# Mutating a minibinder against a plasmid stabilization system protein

The target, a plasmid stabilization system protein from Planctomycetia: MPRLRYSAESKEDLKQIARFIARDKPGAAHQWVQKLREKCRLVAEHPDVGDARPELGNRIRSTYVGSSVIFFRRIEGFLEIARVIRGDVDEPQI

The starting binder, 94 residues long: SKLLDEAKDLLDFLQLLADDEGSEGKENPLVLTFTVDGGEYTFRAILIVRRDENGNPIYTIRTENGELELHTADYEPDEMADKIEKFVAAELAQ

Co-folded model of the target and the binder:
């Protein structure tokens, strides 16, 4: 039974981030993508990891891969990766 | 080469899409960007990931000009990257 799903928006996020990384160093994008895949599989197995983010939407949670933030939610038996954002999350920084 | 490195990064992205459970055979429309001789070139593509009867991924890259289908059971990763590079080079020559 499928458990992990990427939203259309997250697929575009991933493409843009990987391309940004690749512009500077061959191989760095590869390493980042593999770390991202490992994290997403872990989140699908343990969907209660990370932080609840109710201010961002119903059942949204977040976790980190390096300096990137993965936003995810559980829908109809899937763990959906909703967005992947580089840098700090868009929450109160203080 | 730079184009070969970018073909390897596209292969990584296809592997990531293969993790998208429950979306077998679904179309993933994307704009692909490649760097050749210092110039950036883009074209529209549809990426599709299916699995054969043994669960091995089958990657399809489809453009308005052609289609590449890669049965991952038949090729080593470097062979697949070479085939992607050649397909992209032909697309860019259009």
């Amino acid at each position: 039974m499928p458990r992990l799903r990427y939203s259309a928006e997250s697929k575009e996020d991933l493409k843009q981030i990987a391309r940004f990384i690749a512009r500077d160093k061959p191989g760095a994008a590869h390493q980042w993508v593999q770390k991202l895949r490992e994290k997403c599989r872990l989140v699908a197995e343990h969907p209660d990891v990370g932080d609840a983010r109710p201010e961002l939407g119903n059942r949204i949670r977040s976790t980190y891969v390096g300096s990137s933030v993965i936003f995810f939610r559980r829908i109809e038996g899937f763990l959906e990766i909703a967005r992947v954002i580089r840098g700090d999350v868009d929450e109160p920084q203080i | 080469s730079k184009l070969l490195d970018e073909a390897k990064d596209l292969l990584d992205f296809l592997q990531l899409l293969a993790d998208d459970e429950g979306s077998e055979g679904k179309e993933n429309p994307l704009v692909l960007t490649f760097t050749v001789d210092g110039g950036e070139y883009t074209f529209r593509a549809i990426l599709i990931v299916r699995r054969d009867e043994n669960g091995n991924p089958i990657y399809t890259i489809r453009t308005e000009n052609g289609e590449l289908e890669l049965h991952t059971a038949d090729y080593e990763p470097d062979e697949m990257a070479d085939k992607i590079e050649k397909f992209v080079a032909a697309e860019l020559a259009q």

The binder's first helix lies against target helices that offer hydrophobic L14 and V33 amid basic K11, K15, R19, R37 and R41. The loop after it meets the target strand from R3 to Y6, while the binder's own strands reach toward K15 and R19.

All structures and binding outcomes here come from computation, not measurement. Each variant is built on, and compared with, the incumbent, the best design so far.

## K2->T

What does threonine do at the start of the first helix? Predicted affinity rises, and K2->T is carried forward. The lysine only grazes target A22 and the threonine has no lasting partner, so local contacts do not explain the gain. Elsewhere, binder Q15 settles against target R37, while some contacts with K11 and K15 disappear.

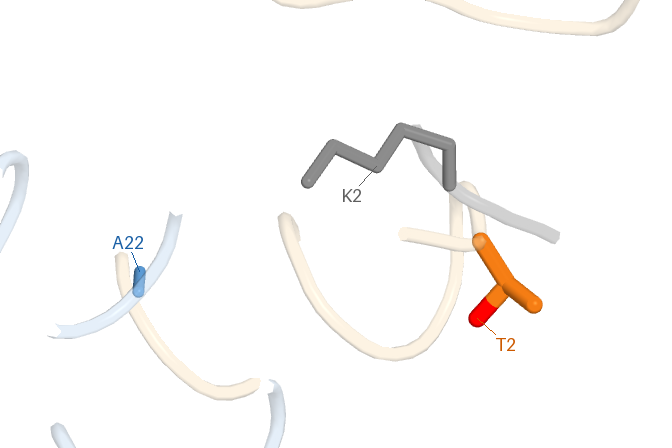
K2->T near target A22, with the old side chain gray, the new one orange and target residues blue. Dashes in these pictures mark polar contacts in a single prediction; a bond that most other predictions lack is treated as absent in the text.

## Q15->L and N28->Q

How does a leucine in the helix fare alongside a longer amide in the first strand? The pair is predicted to weaken binding greatly. Binder Q15's hydrogen bonds to target Q34 and R37 vanish, as does N28's to target K11, and the binder shifts position. Either loss could be responsible.

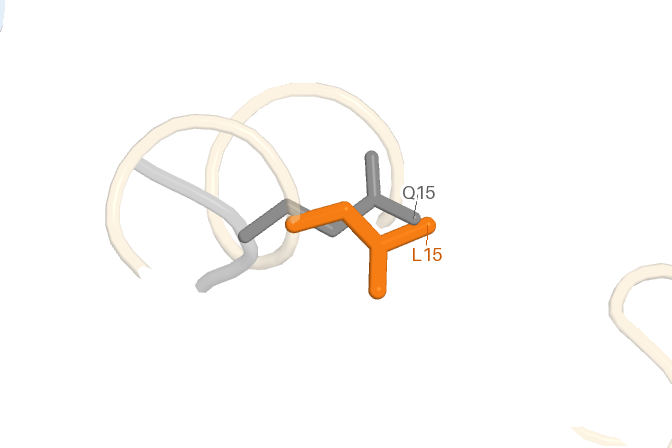
Q15->L, with the old binder overlaid on the new pose and no target residue close enough to draw.

## D20->N

Can a neutral amide replace this loop aspartate? Predicted affinity falls steeply. Binder D20 hydrogen-bonds to the backbone of target Y6 and forms a salt bridge with K11, whereas the variant cannot be placed reliably. Asparagine has nearly the same shape, which suggests that the carboxylate matters.

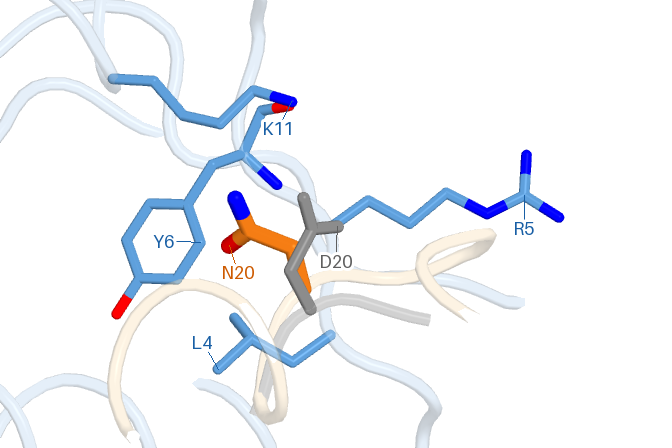
D20->N overlaid on the earlier pose, beside target L4, R5, Y6 and K11.

## D12->G

What if this helix position loses its side chain? The mutation is expected to hurt. The aspartate hydrogen-bonds to target H30 and Q34 and rests against V33, all of which glycine merely brushes. New contacts from binder K8 and D9 apparently fail to compensate in this setting.

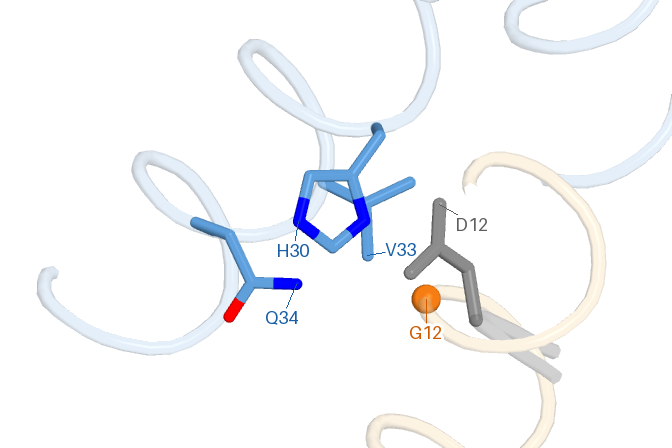
D12->G opposite target H30, V33 and Q34.

## E21->M

Does methionine suit the loop? It is predicted to be severely damaging. Binder E21 forms a salt bridge with target R3 and a backbone hydrogen bond with L4; with methionine, no dependable binding arrangement emerges. Methionine could make the same backbone bond, so the charge probably helps hold the loop in place.

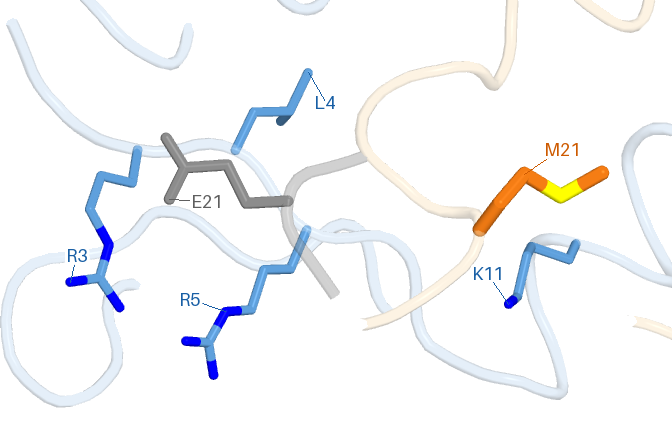
E21->M overlaid on the earlier pose, beside target R3, L4, R5 and K11.

## G22->E

What comes of adding another acid to the loop? It is predicted to weaken binding. Glutamate reaches target R5 and F78, where glycine only skims R5, but binder Q15 loses its hold on target R37. The loop may need glycine's flexibility to seat the helix.

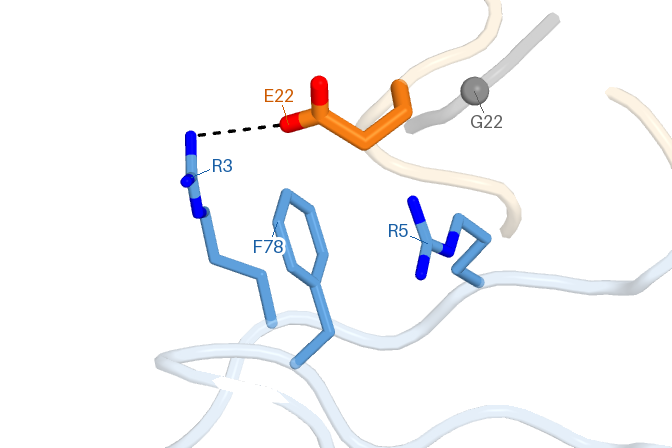
G22->E near target R3, R5 and F78.

## Q15->I and D19->W

How do two hydrophobic residues fare late in the helix? Predicted affinity drops sharply, and the binder's placement becomes uncertain. Binder Q15 hydrogen-bonds to target Q34 and R37, and D19 pairs with the charge of R37. The replacements plausibly suit this polar patch poorly, though their effects cannot be separated.

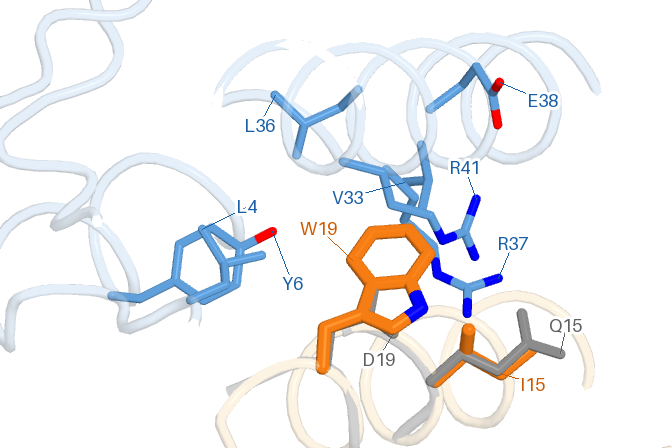
Q15->I and D19->W overlaid on the earlier pose, with target residues including Y6, V33, R37 and R41.

## D9->L

What about a hydrophobic residue earlier in the helix? This is predicted to strengthen binding, and the variant becomes the incumbent. Aspartate hardly engages target R19, A22 or A29, whereas leucine nestles against A29. Binder F13 also gains contact with target L14 and A18, suggesting a better-seated hydrophobic patch.

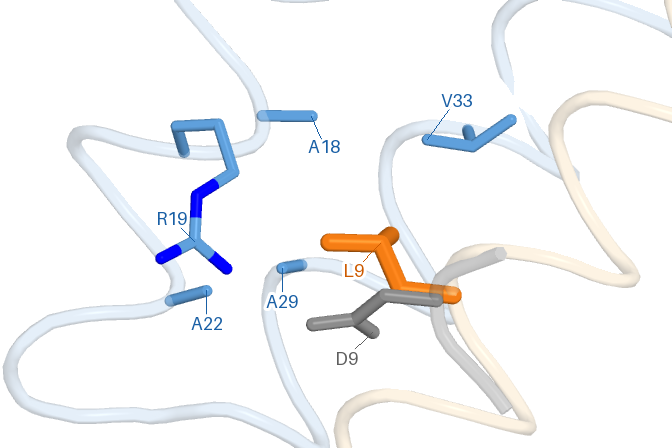
D9->L among target A18, R19, A22, A29 and V33.

## D12->H

Can histidine stand in for aspartate here? It is predicted to be tolerated, without displacing the incumbent. The ring lies against target H30, V33 and Q34 and hydrogen-bonds to the H30 backbone, perhaps offsetting the lost bonds to Q34.

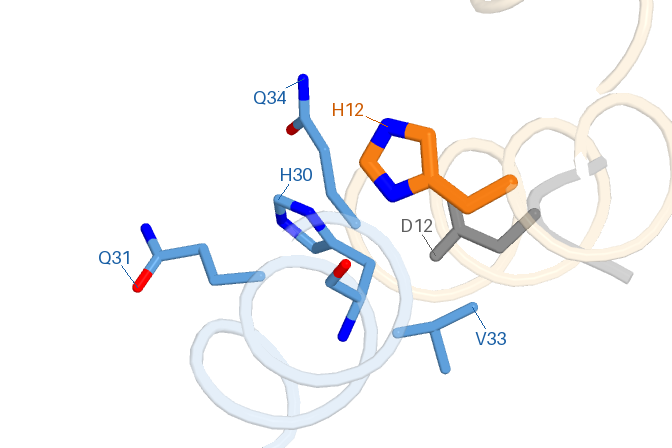
D12->H beside target H30, Q31, V33 and Q34.

## L9->Q

What happens when the new leucine turns polar? Predicted affinity is about the same, and leucine stays. Glutamine gives up the contact with target A29 and only skirts A18, R19 and A22. The earlier gain may therefore owe more to removing aspartate than to leucine's packing.

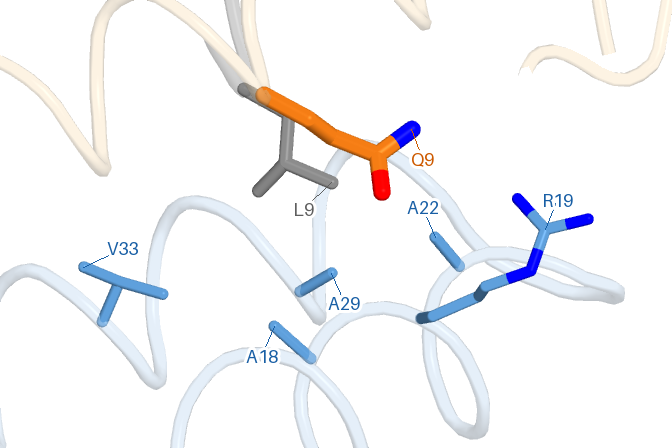
L9->Q among target A18, R19, A22, A29 and V33.

## L9->M and F13->L

Are these hydrophobic helix residues interchangeable with others? Together, the swaps are expected to hurt. Methionine contacts target A18 instead of A29, and leucine scarcely reaches L14, where phenylalanine covers L14, K15 and A18. Lost bulk at binder position 13 is a plausible cause, but it is not tested alone.

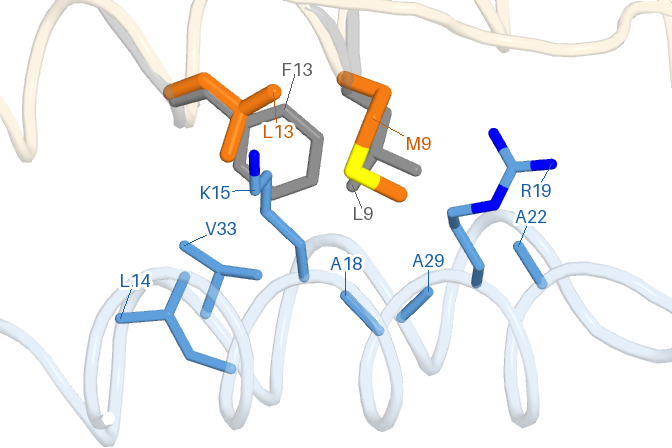
L9->M and F13->L facing target residues including L14, K15, A18 and A29.

## E6->I and D12->G

What results when isoleucine early in the helix accompanies the glycine mutation? The pair is predicted to be advantageous, and both are carried forward. Binder position 6 trades a salt bridge with target R19 for nonpolar contact with P26. Glycine sheds aspartate's hydrogen bonds, while binder D5 and K8 gain contact with target G27 and H30, respectively.

The helix may sit more snugly this way. D12->G alone lowers predicted affinity in an earlier incumbent, but that one lacks L9, so neither mutation can take sole credit.

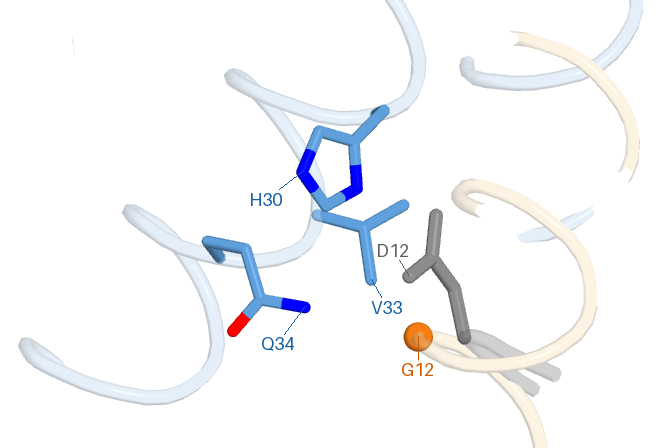
D12->G in the paired variant, with target H30, V33 and Q34.

## D19->Q and L30->W

How does neutralizing the helix end combine with a bulkier strand residue? The variant is predicted to weaken binding substantially. Glutamine hydrogen-bonds to target Y6 and the R37 backbone but forfeits salt bridges with R37 and R41. Tryptophan loses leucine's contact with target K15. Either mutation, or both, may be at fault.

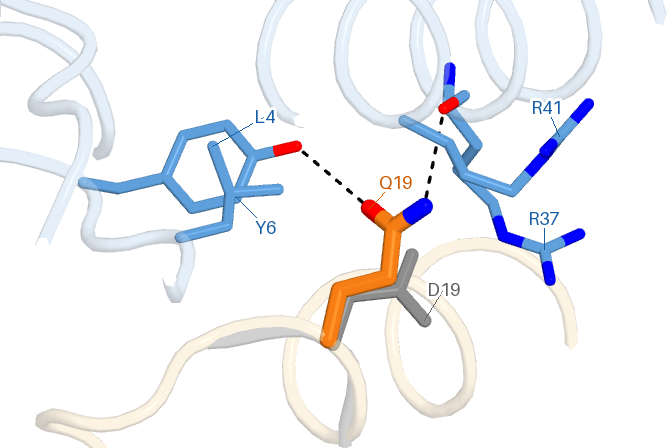
D19->Q with target L4, Y6, R37 and R41.

## S23->E

Does a negative charge at this loop position matter? Predicted affinity holds level, and serine stays. A hydrogen bond to target K11 becomes a salt bridge, but binder D20 loses its own bridge to that lysine. One acid appears simply to displace another.

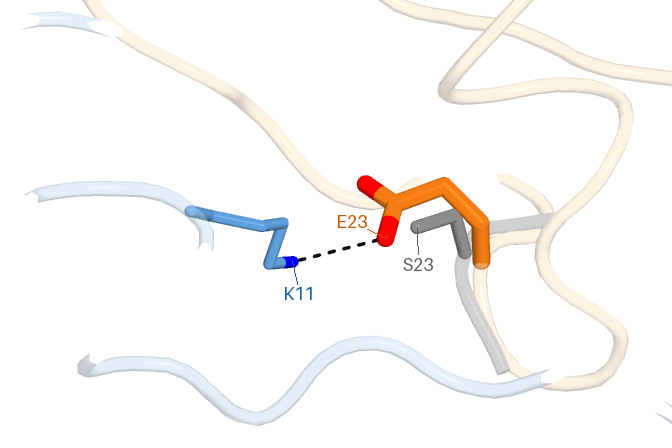
S23->E beside target K11.

## L17->D

What does an acid do in place of this helix leucine? It is predicted to be neutral and is not kept. Aspartate forms a salt bridge with target K11, which leucine hardly reaches, while binder S23 loses its bond there. Again, K11 seems to exchange partners.

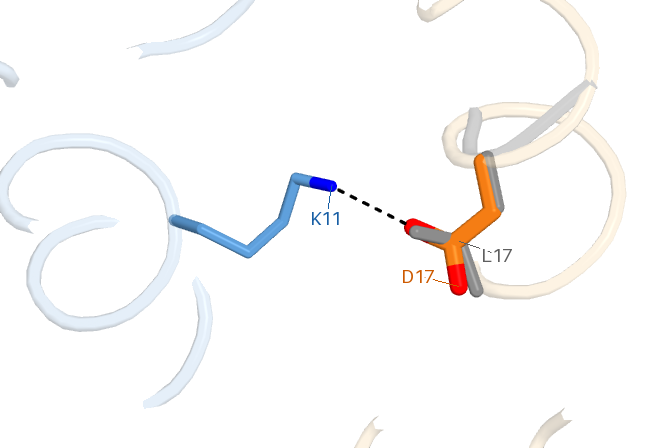
L17->D beside target K11.

## L32->K

How does lysine fare in the first strand? It is predicted to be damaging. Leucine lies along target R19, whereas lysine only brushes A22, and binder I6, L9 and F13 each lose a contact. Repulsion from the basic target surface is a likely contributor.

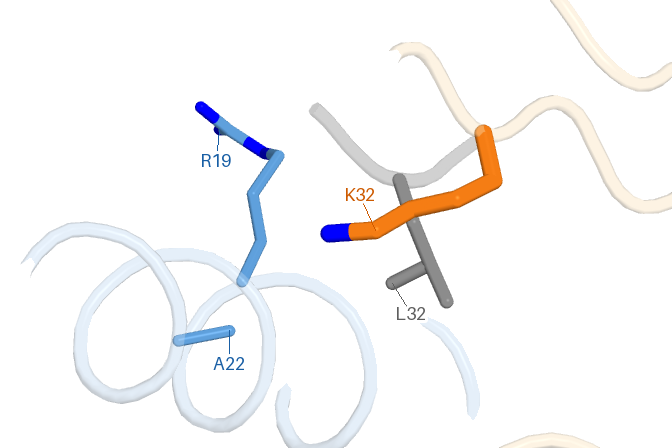
L32->K near target R19 and A22.

## D19->E

Does the length of this helix acid matter? Predicted affinity is essentially unchanged, so aspartate remains. Both side chains form salt bridges with target R37 and R41, suggesting that charge counts for more than reach.

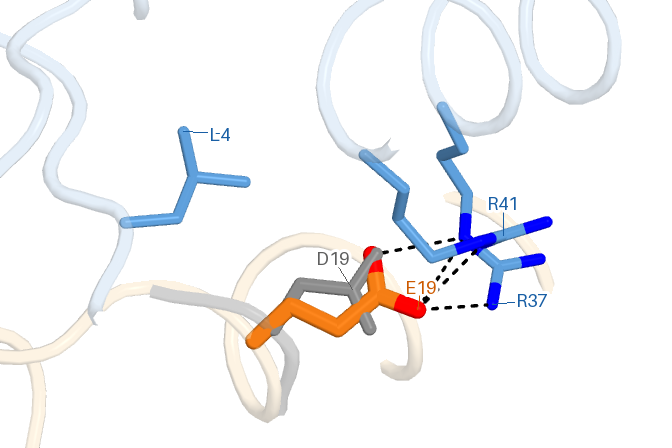
D19->E with target L4, R37 and R41.

## F13->M

Does this helix position need a ring? Methionine is predicted to be tolerated, with no clear gain, and phenylalanine stays. It keeps contact with target L14 and K15 and exchanges A18 for V33, so a long, flexible nonpolar chain seems sufficient.

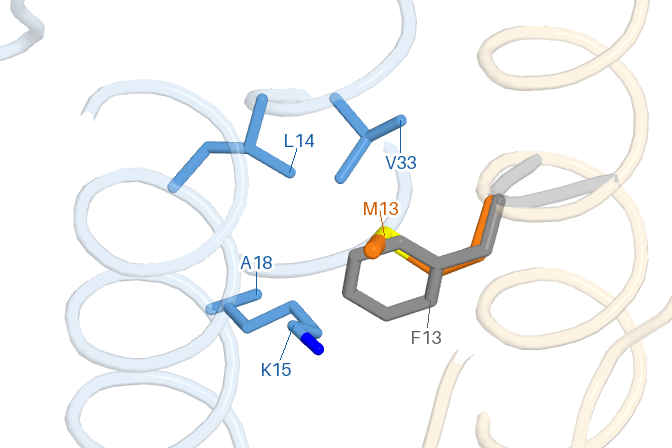
F13->M among target L14, K15, A18 and V33.

## The final design and what the target favors

The best design overall carries K2->T, E6->I, D9->L and D12->G: STLLDIAKLLLGFLQLLADDEGSEGKENPLVLTFTVDGGEYTFRAILIVRRDENGNPIYTIRTENGELELHTADYEPDEMADKIEKFVAAELAQ

Its predicted binding is far stronger than that of the starting binder, and its interface is modelled with confidence.

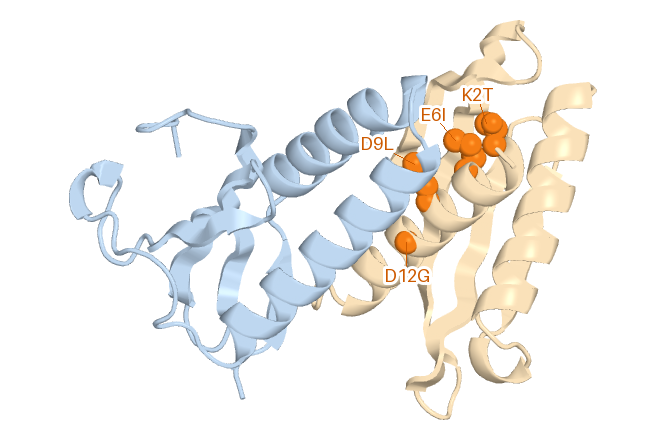
The final complex, with the target pale blue, the binder pale orange and side chains that differ from the start as orange spheres.

The predictions favor a binder helix whose nonpolar face, I6, L9, F13 and L16, covers target P26, A29, V33, A18, L14 and Y6. Position 9 accepts leucine or glutamine over aspartate, and position 13 accepts phenylalanine or methionine. Glycine at 12 is supported only in company with I6 and L9.

Beside that face, they favor polar anchors: binder Q15 for target Q34 and R37, either acid at 19 for R37 and R41, D20 for Y6 and K11, and E21 for R3 and L4. Binder L30 and L32 supply nonpolar contact with target K15 and R19.

Extra acids near target K11 bring no predicted gain. The changes to avoid in the binder are neutralizing D20 or E21, putting glutamate at 22 or lysine at 32, and the paired mutations that strip away polar anchors or shrink F13 to leucine.